Student: The target is a DUF2190 family protein from Actinomycetes: MANLTASKADERQEGVLIDVALAAVKVFKGANVSFNAAGYAKGSSDTASENFAGVAMETVDNSAGAAGDKVIRIWREGVSSMAATGATQAWVGQDVYAVDDQTVALAATTTNDVKVGKVVGFVSATEVRVKI

The starting minibinder is: QESPKEKFDRLTDELERKIDEDKAKLKNFNYGADIPEAREPRRLLAEIEEHERNVYMPWEEREYERRNQ

Modelled complex:
């Protein structure tokens, strides 16, 4: 691998809604979505070598296919309500990490620290608002 | 003028800055309390969520459709 030695042509895709290739799984609308180690989207979890991708705009079922057979449309930006356990007002301003496809926690509670976003609002011990 | 995305970015950046500032200044950081420092962040979050739901998301959906025709 080598660094660039000249400018390259820059083709950019713009937009907050994007289509990403889906693993051999089903993902429900509203789920937090991460890329697995192979680069395919799935419902978020506390899993090594994964990166948060966004929030699913639609339900797509690729559970009977091979990874990449379908795409799923996701939001890359937004403020979403997410489930939590033992949340407090002090969570506001802190980063949160995936527990499952709807639940987040502070770094101390998670193992693989798949960062989802920052808490911008406290609703209750079981619900926070997160900017992704 | 400012696009729906630019407004979302501006408002969320402003909210994050206020959160950071208040966490640094307040001994007992608690936006859940009825204190003067909590009023603007609460209002700003409400404005962000209203803008996102009613303006930004519909606008981006139309932009997505335009890009993918």

Tutor: All the structures and outcomes here are computed predictions, not measurements.

Student: The binder's R67, in helix 2, hydrogen-bonds to the backbone of target E14 and L17 and rests against E14. Would R67->Q make the complex more or less stable?

Tutor: Much less stable, by prediction, with no reliable pose. Glutamine may be too short to reach those backbone atoms.

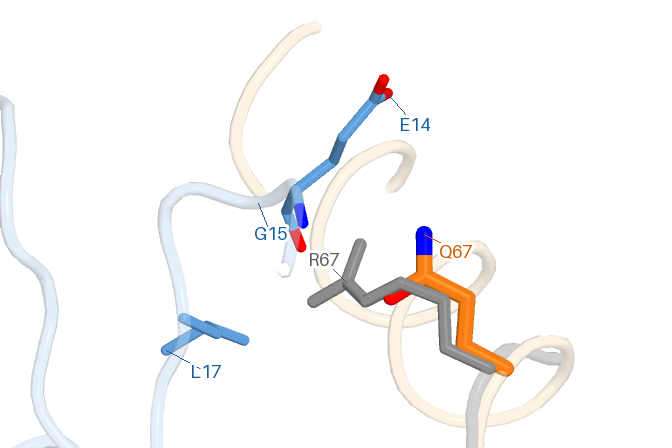
R67->Q overlaid on the earlier pose near target E14, G15 and L17, with the old side chain gray, the new one orange and target residues blue. Dashes in these pictures mark polar contacts in a single prediction; some don't hold up in repeat predictions, and the text doesn't count them.

Student: Binder L15, in helix 1, packs against target V120. Is L15->Q expected to enhance or reduce affinity?

Tutor: It is expected to reduce it sharply, and the binder's placement becomes uncertain. A polar amide probably makes a poor partner for valine.

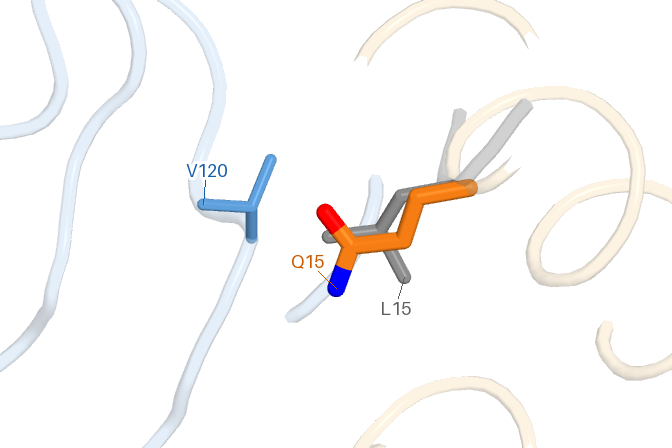
L15->Q overlaid on the earlier pose beside target V120.

Student: Binder E60, in helix 2, touches target G15, V16, L17 and W75, hydrogen-bonding to the backbone of V16 and L17. What does E60->K do to engagement?

Tutor: It probably weakens it greatly. Lysine still touches V16 and L17 but bonds to the backbone of target E77 instead. Binder E16 loses its salt bridge to target K118, and the binder's loop leaves target Q89. Glutamate likely accepts hydrogen bonds from backbone NH groups, which lysine cannot do.

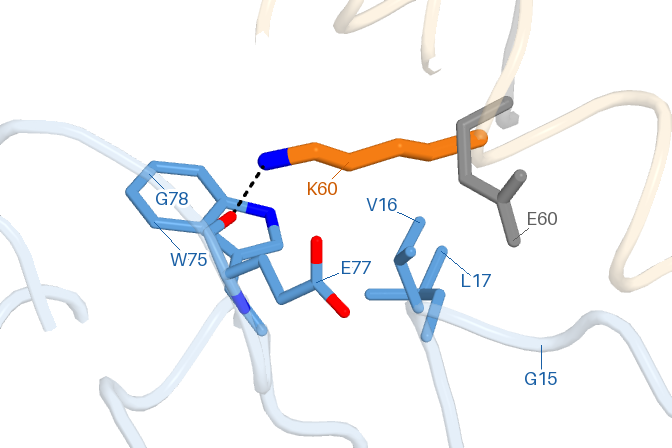
E60->K with target G15, V16, L17, W75, E77 and G78.

Student: Binder P41, in helix 2, has no lasting contact with the target. How does P41->L affect stability?

Tutor: The complex is predicted to be more stable, so this becomes the working design. Leucine makes no lasting contact either, leaving the gain unexplained at the interface. Replacing proline may steady the helix.

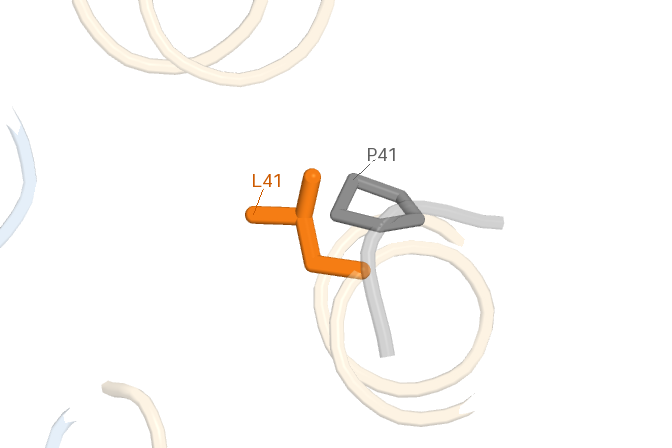
P41->L, with no target residue close enough to draw.

Student: Binder E61, in helix 2, lies against target L17, M57 and W75. Would E61->W raise or lower affinity?

Tutor: Predicted affinity falls steeply, and no convincing complex emerges. Despite the hydrophobic neighbours, there may be no room for an indole ring.

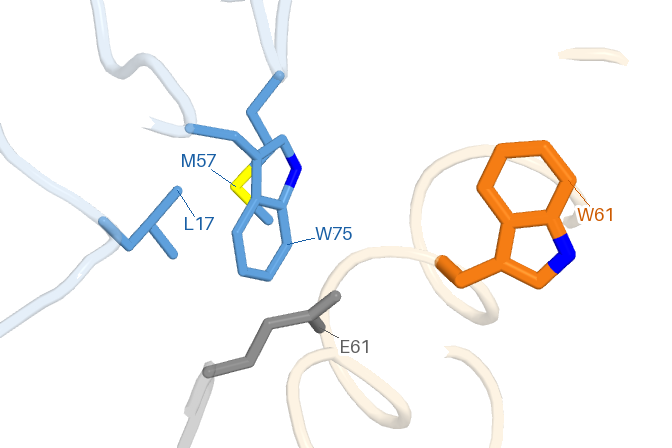
E61->W overlaid on the earlier pose near target L17, M57 and W75.

Student: The binder's own M57, in helix 2, packs against target W75. What follows for engagement from M57->I?

Tutor: Probably far weaker engagement, without a dependable pose. Flexible methionine may fit against the ring in a way that shorter, branched isoleucine cannot.

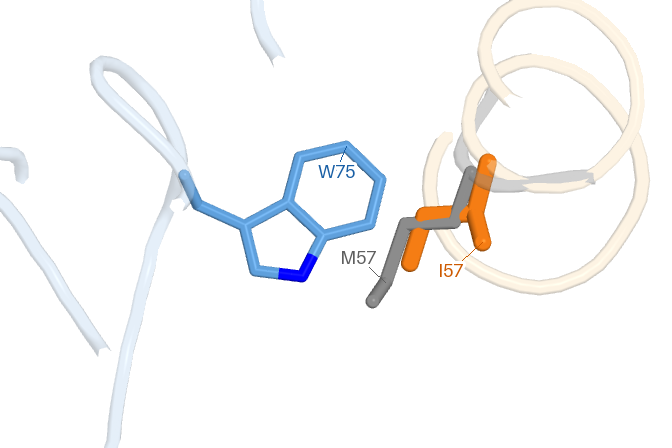
Binder M57->I beside target W75.

Student: Back at binder E60, which bonds to the backbone of target V16 and L17, would E60->F stabilize or destabilize the complex?

Tutor: It is predicted to destabilize it badly, leaving the docking unresolved. Phenylalanine might suit the greasy surroundings, but it cannot supply glutamate's hydrogen bonds.

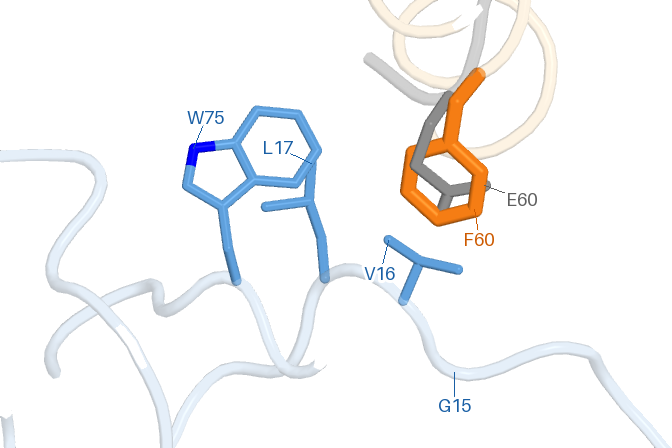
E60->F with target G15, V16, L17 and W75.

Student: Binder R67 still bonds to the backbone of target E14 and L17. Is R67->L affinity-enhancing or affinity-reducing?

Tutor: It is expected to be strongly reducing, again without a trustworthy pose. Together with glutamine, this suggests that the site needs arginine's reach and hydrogen-bond donors.

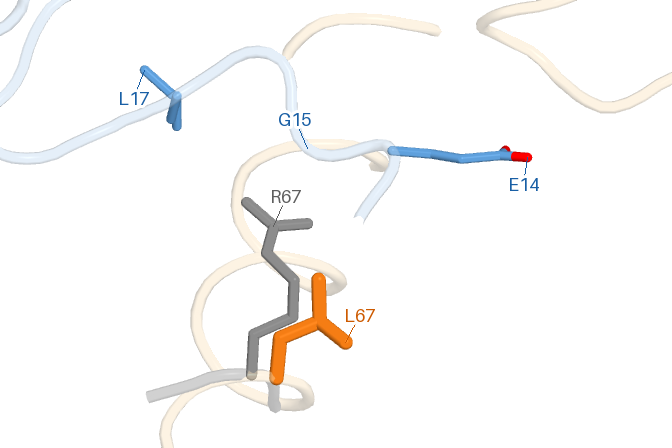
R67->L with target E14, G15 and L17.

Student: Binder Y56, in helix 2, bonds to target E77 in the starting design but rests on target V16 in the working design. What is the prediction for Y56->F?

Tutor: Probably stronger engagement, and it joins P41->L in the working design. Phenylalanine keeps the V16 contact. The ring seems to be what matters, and dropping the hydroxyl may avoid burying an unpaired polar group.

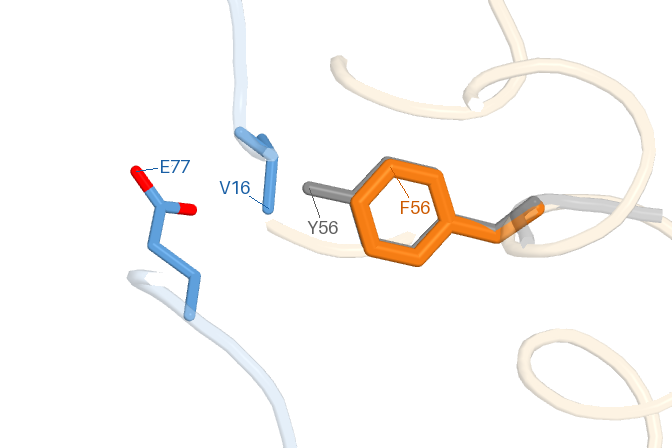
Y56->F with target V16 and E77.

Student: Binder E49, in helix 2, packs against target R129 and forms a salt bridge with it. Would the complex be more or less stable with E49->Q?

Tutor: About equally stable in the model, so the working design keeps glutamate. Glutamine hydrogen-bonds to R129, while binder L45 loses touch with that arginine. A neutral partner of similar size apparently suffices.

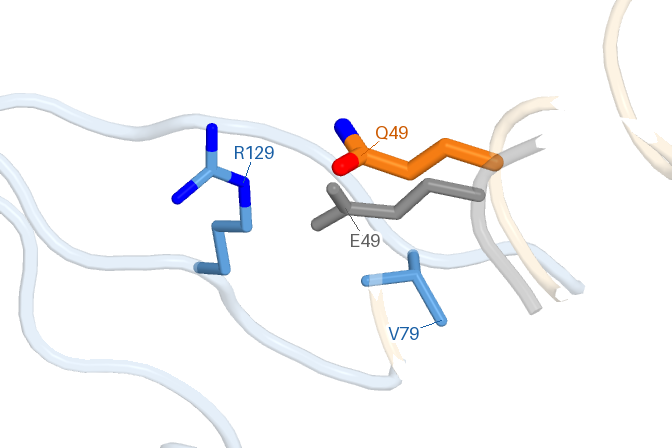
E49->Q with target V79 and R129.

Student: What about affinity with E60->W, replacing the binder glutamate that bonds to the backbone of target V16 and L17?

Tutor: A large drop is expected. Tryptophan touches target E14, V16 and W75 but makes neither backbone bond. Hydrogen bonds from binder Y64 to target R73 and from binder R67 to target L17 also disappear. As with lysine and phenylalanine, losing the carboxylate is the likely cause.

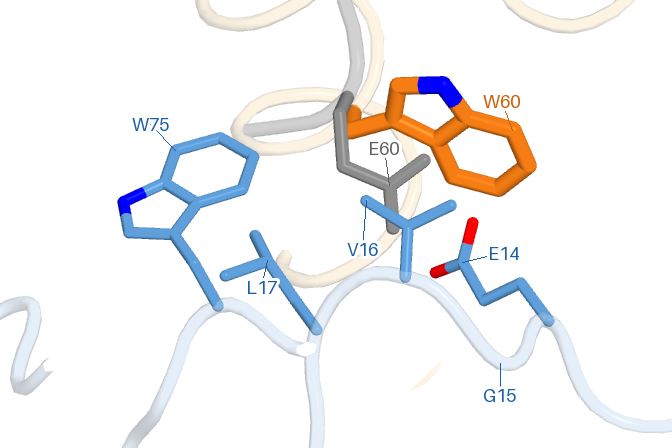
E60->W with target E14, G15, V16, L17 and W75.

Student: Binder I19, in helix 1, sits against target V92 and V120. How does engagement respond to I19->P?

Tutor: It probably becomes much weaker, and the binder finds no clear position. Proline likely distorts the helix while also shrinking a hydrophobic contact.

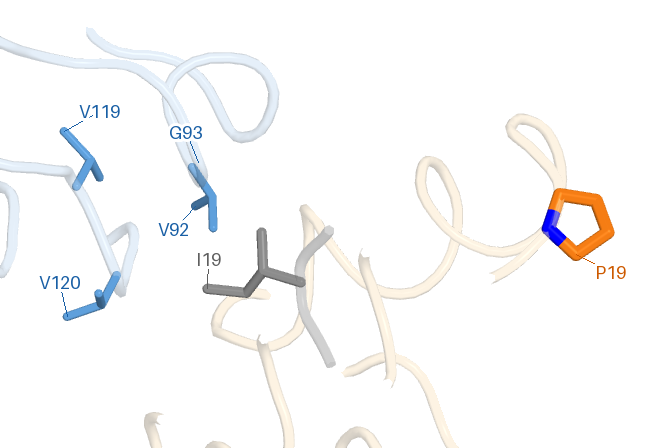
I19->P overlaid on the earlier pose near target V92, G93, V119 and V120.

Student: Binder Y64, in helix 2, packs against target L17, D19 and R73 and hydrogen-bonds to D19 and R73. What would Y64->M do to stability?

Tutor: The complex is predicted to be far less stable, with no credible pose. Methionine lacks both the ring and the hydroxyl, and either loss could matter.

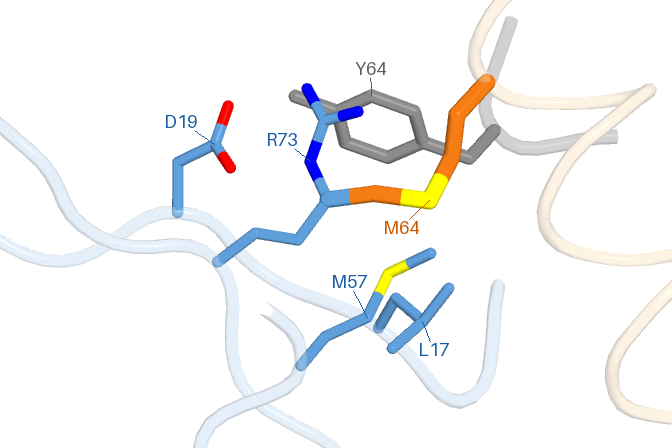
Y64->M with target L17, D19, M57 and R73.

Student: Binder E52, in helix 2, touches target G78 and bonds to the backbone of target V79. Is E52->Q expected to increase or decrease affinity?

Tutor: It is expected to increase it greatly, and it enters the working design. Glutamine keeps the same contacts. Elsewhere, binder K23 gains a backbone bond to target A90, and binder N30 and Y31 meet target Q89 and G121, respectively. Binder E16 loses its salt bridge to target K118 and its contact with target K131. A neutral amide may be easier to bury against backbone than a charge, though the distant shifts could also contribute.

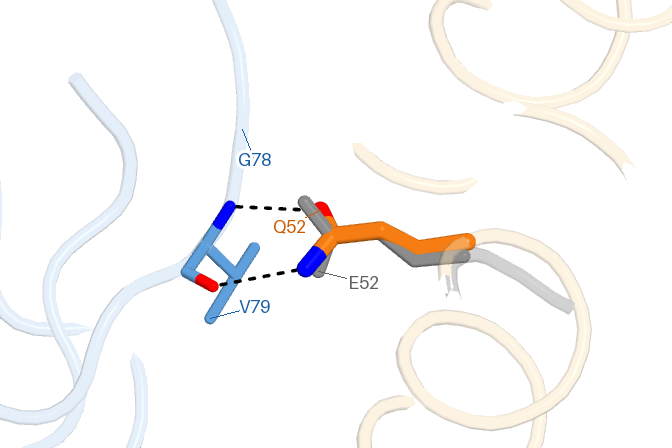
E52->Q with target G78 and V79.

Student: Binder E49 retains its salt bridge to target R129. What does E49->Y mean for engagement?

Tutor: Probably much weaker engagement. Tyrosine touches target V79 and R129 and hydrogen-bonds to R129, and binder F56 reaches target W75. However, binder L45 leaves target V120, and binder E61 leaves target M57 and W75. Since glutamine is tolerated, bulk seems a likelier cause than the lost charge.

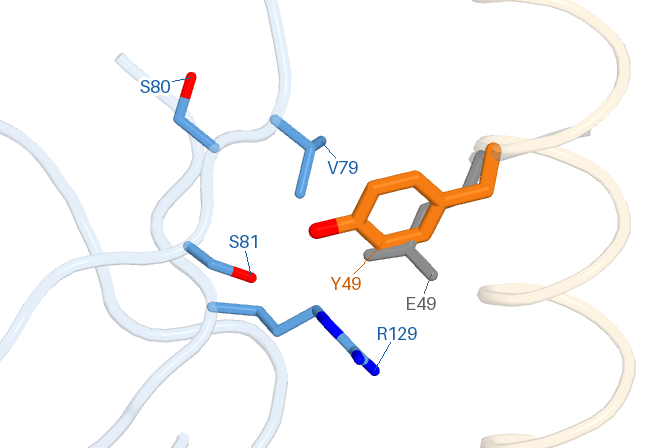
E49->Y with target V79, S80, S81 and R129.

Student: Binder E16, in helix 1, now just rests against target K118. Would E16->V change the complex's stability?

Tutor: Predicted stability is about the same, and the substitution is not kept. Valine also touches K118. With the salt bridge already gone, the charge seems to add little.

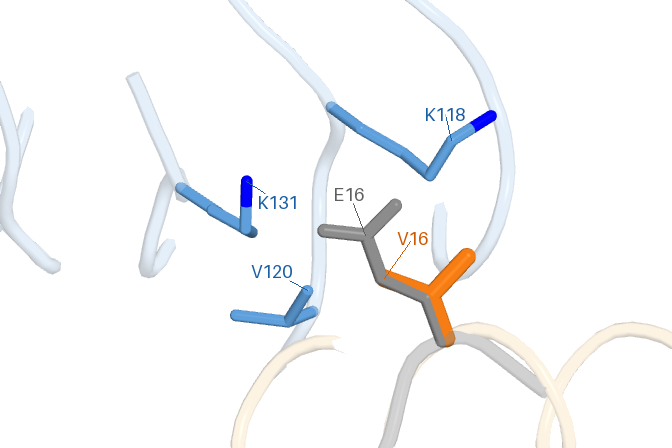
E16->V with target K118, V120 and K131.

Student: Binder N30, in the loop, touches target Q89. Does N30->F help or hurt affinity?

Tutor: It is expected to hurt considerably, and the modelled pose is unreliable. That light contact hardly explains it, but asparagine may support a loop shape that phenylalanine disfavors.

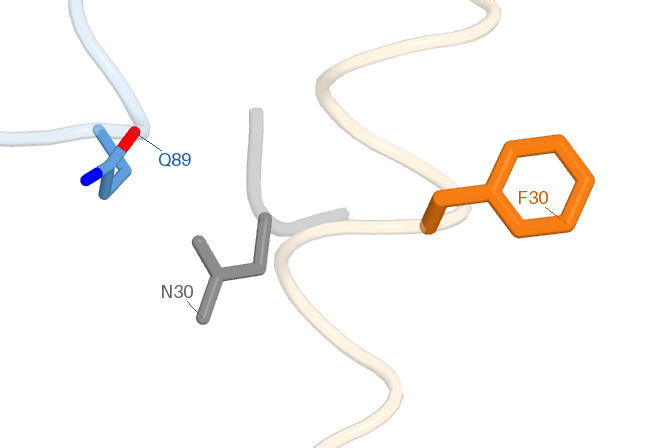
N30->F overlaid on the earlier pose beside target Q89.

Student: Binder Y64 still lies on target L17 and bonds to target D19 and R73. What is the consequence of Y64->R for engagement?

Tutor: Probably a large loss. Arginine forms a salt bridge with D19 but presses against the like-charged R73 and gives up L17. Binder E16 regains its salt bridge to target K118, while binder F8 leaves target V79 and binder K23 loses its bonds to target A90 and V92. Taken with methionine, this suggests that tyrosine suits the site by pairing a ring with a neutral hydroxyl that can serve both charges.

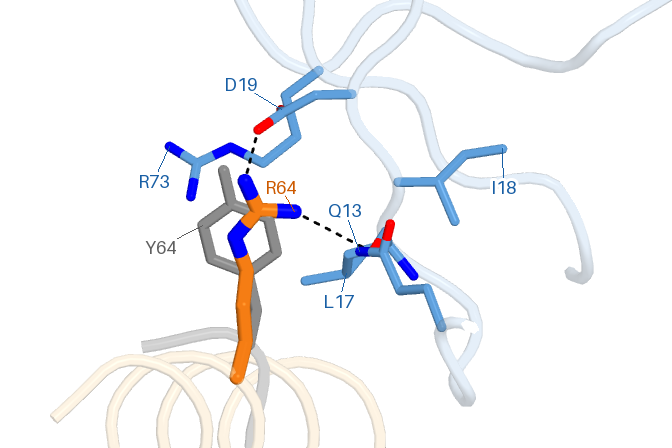
Y64->R with target Q13, L17, I18, D19 and R73.

Student: Which design comes out best overall?

Tutor: The one carrying P41->L + Y56->F + E52->Q, predicted to bind far better than the start, with a confidently modelled interface: QESPKEKFDRLTDELERKIDEDKAKLKNFNYGADIPEARELRRLLAEIEEHQRNVFMPWEEREYERRNQ

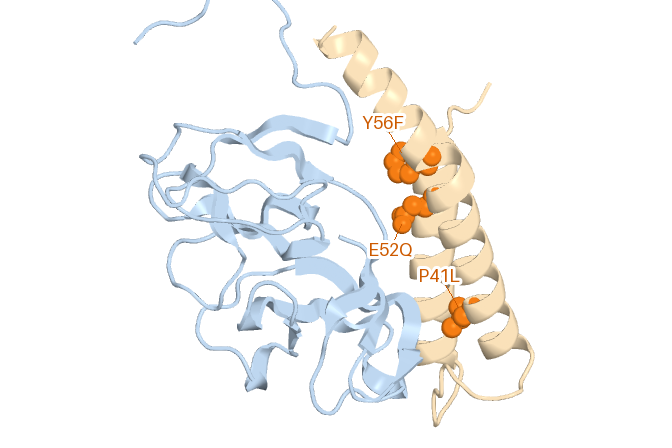
The final complex, with the target pale blue, the binder pale orange and side chains that differ from the start as orange spheres.

Student: So what does this target want from a binder?

Tutor: The predictions favor precise hydrogen bonding along target V16 to D19, from binder E60, Y64 and R67. Beside these, they favor flexible M57 and modestly sized E61 against target W75. The target's V92 and V120 patch prefers the hydrophobic side chains of binder L15 and I19.

On the binder, they also favor neutral glutamine at 52 against the target backbone, phenylalanine at 56 against target V16, leucine over proline at 41, and asparagine over phenylalanine at 30. The charges at 16 and 49 appear dispensable. Avoid large aromatics at 49, 60 and 61, positive charge at 60 or 64, a polar amide at 15, proline at 19, and shorter side chains at 57 or 67.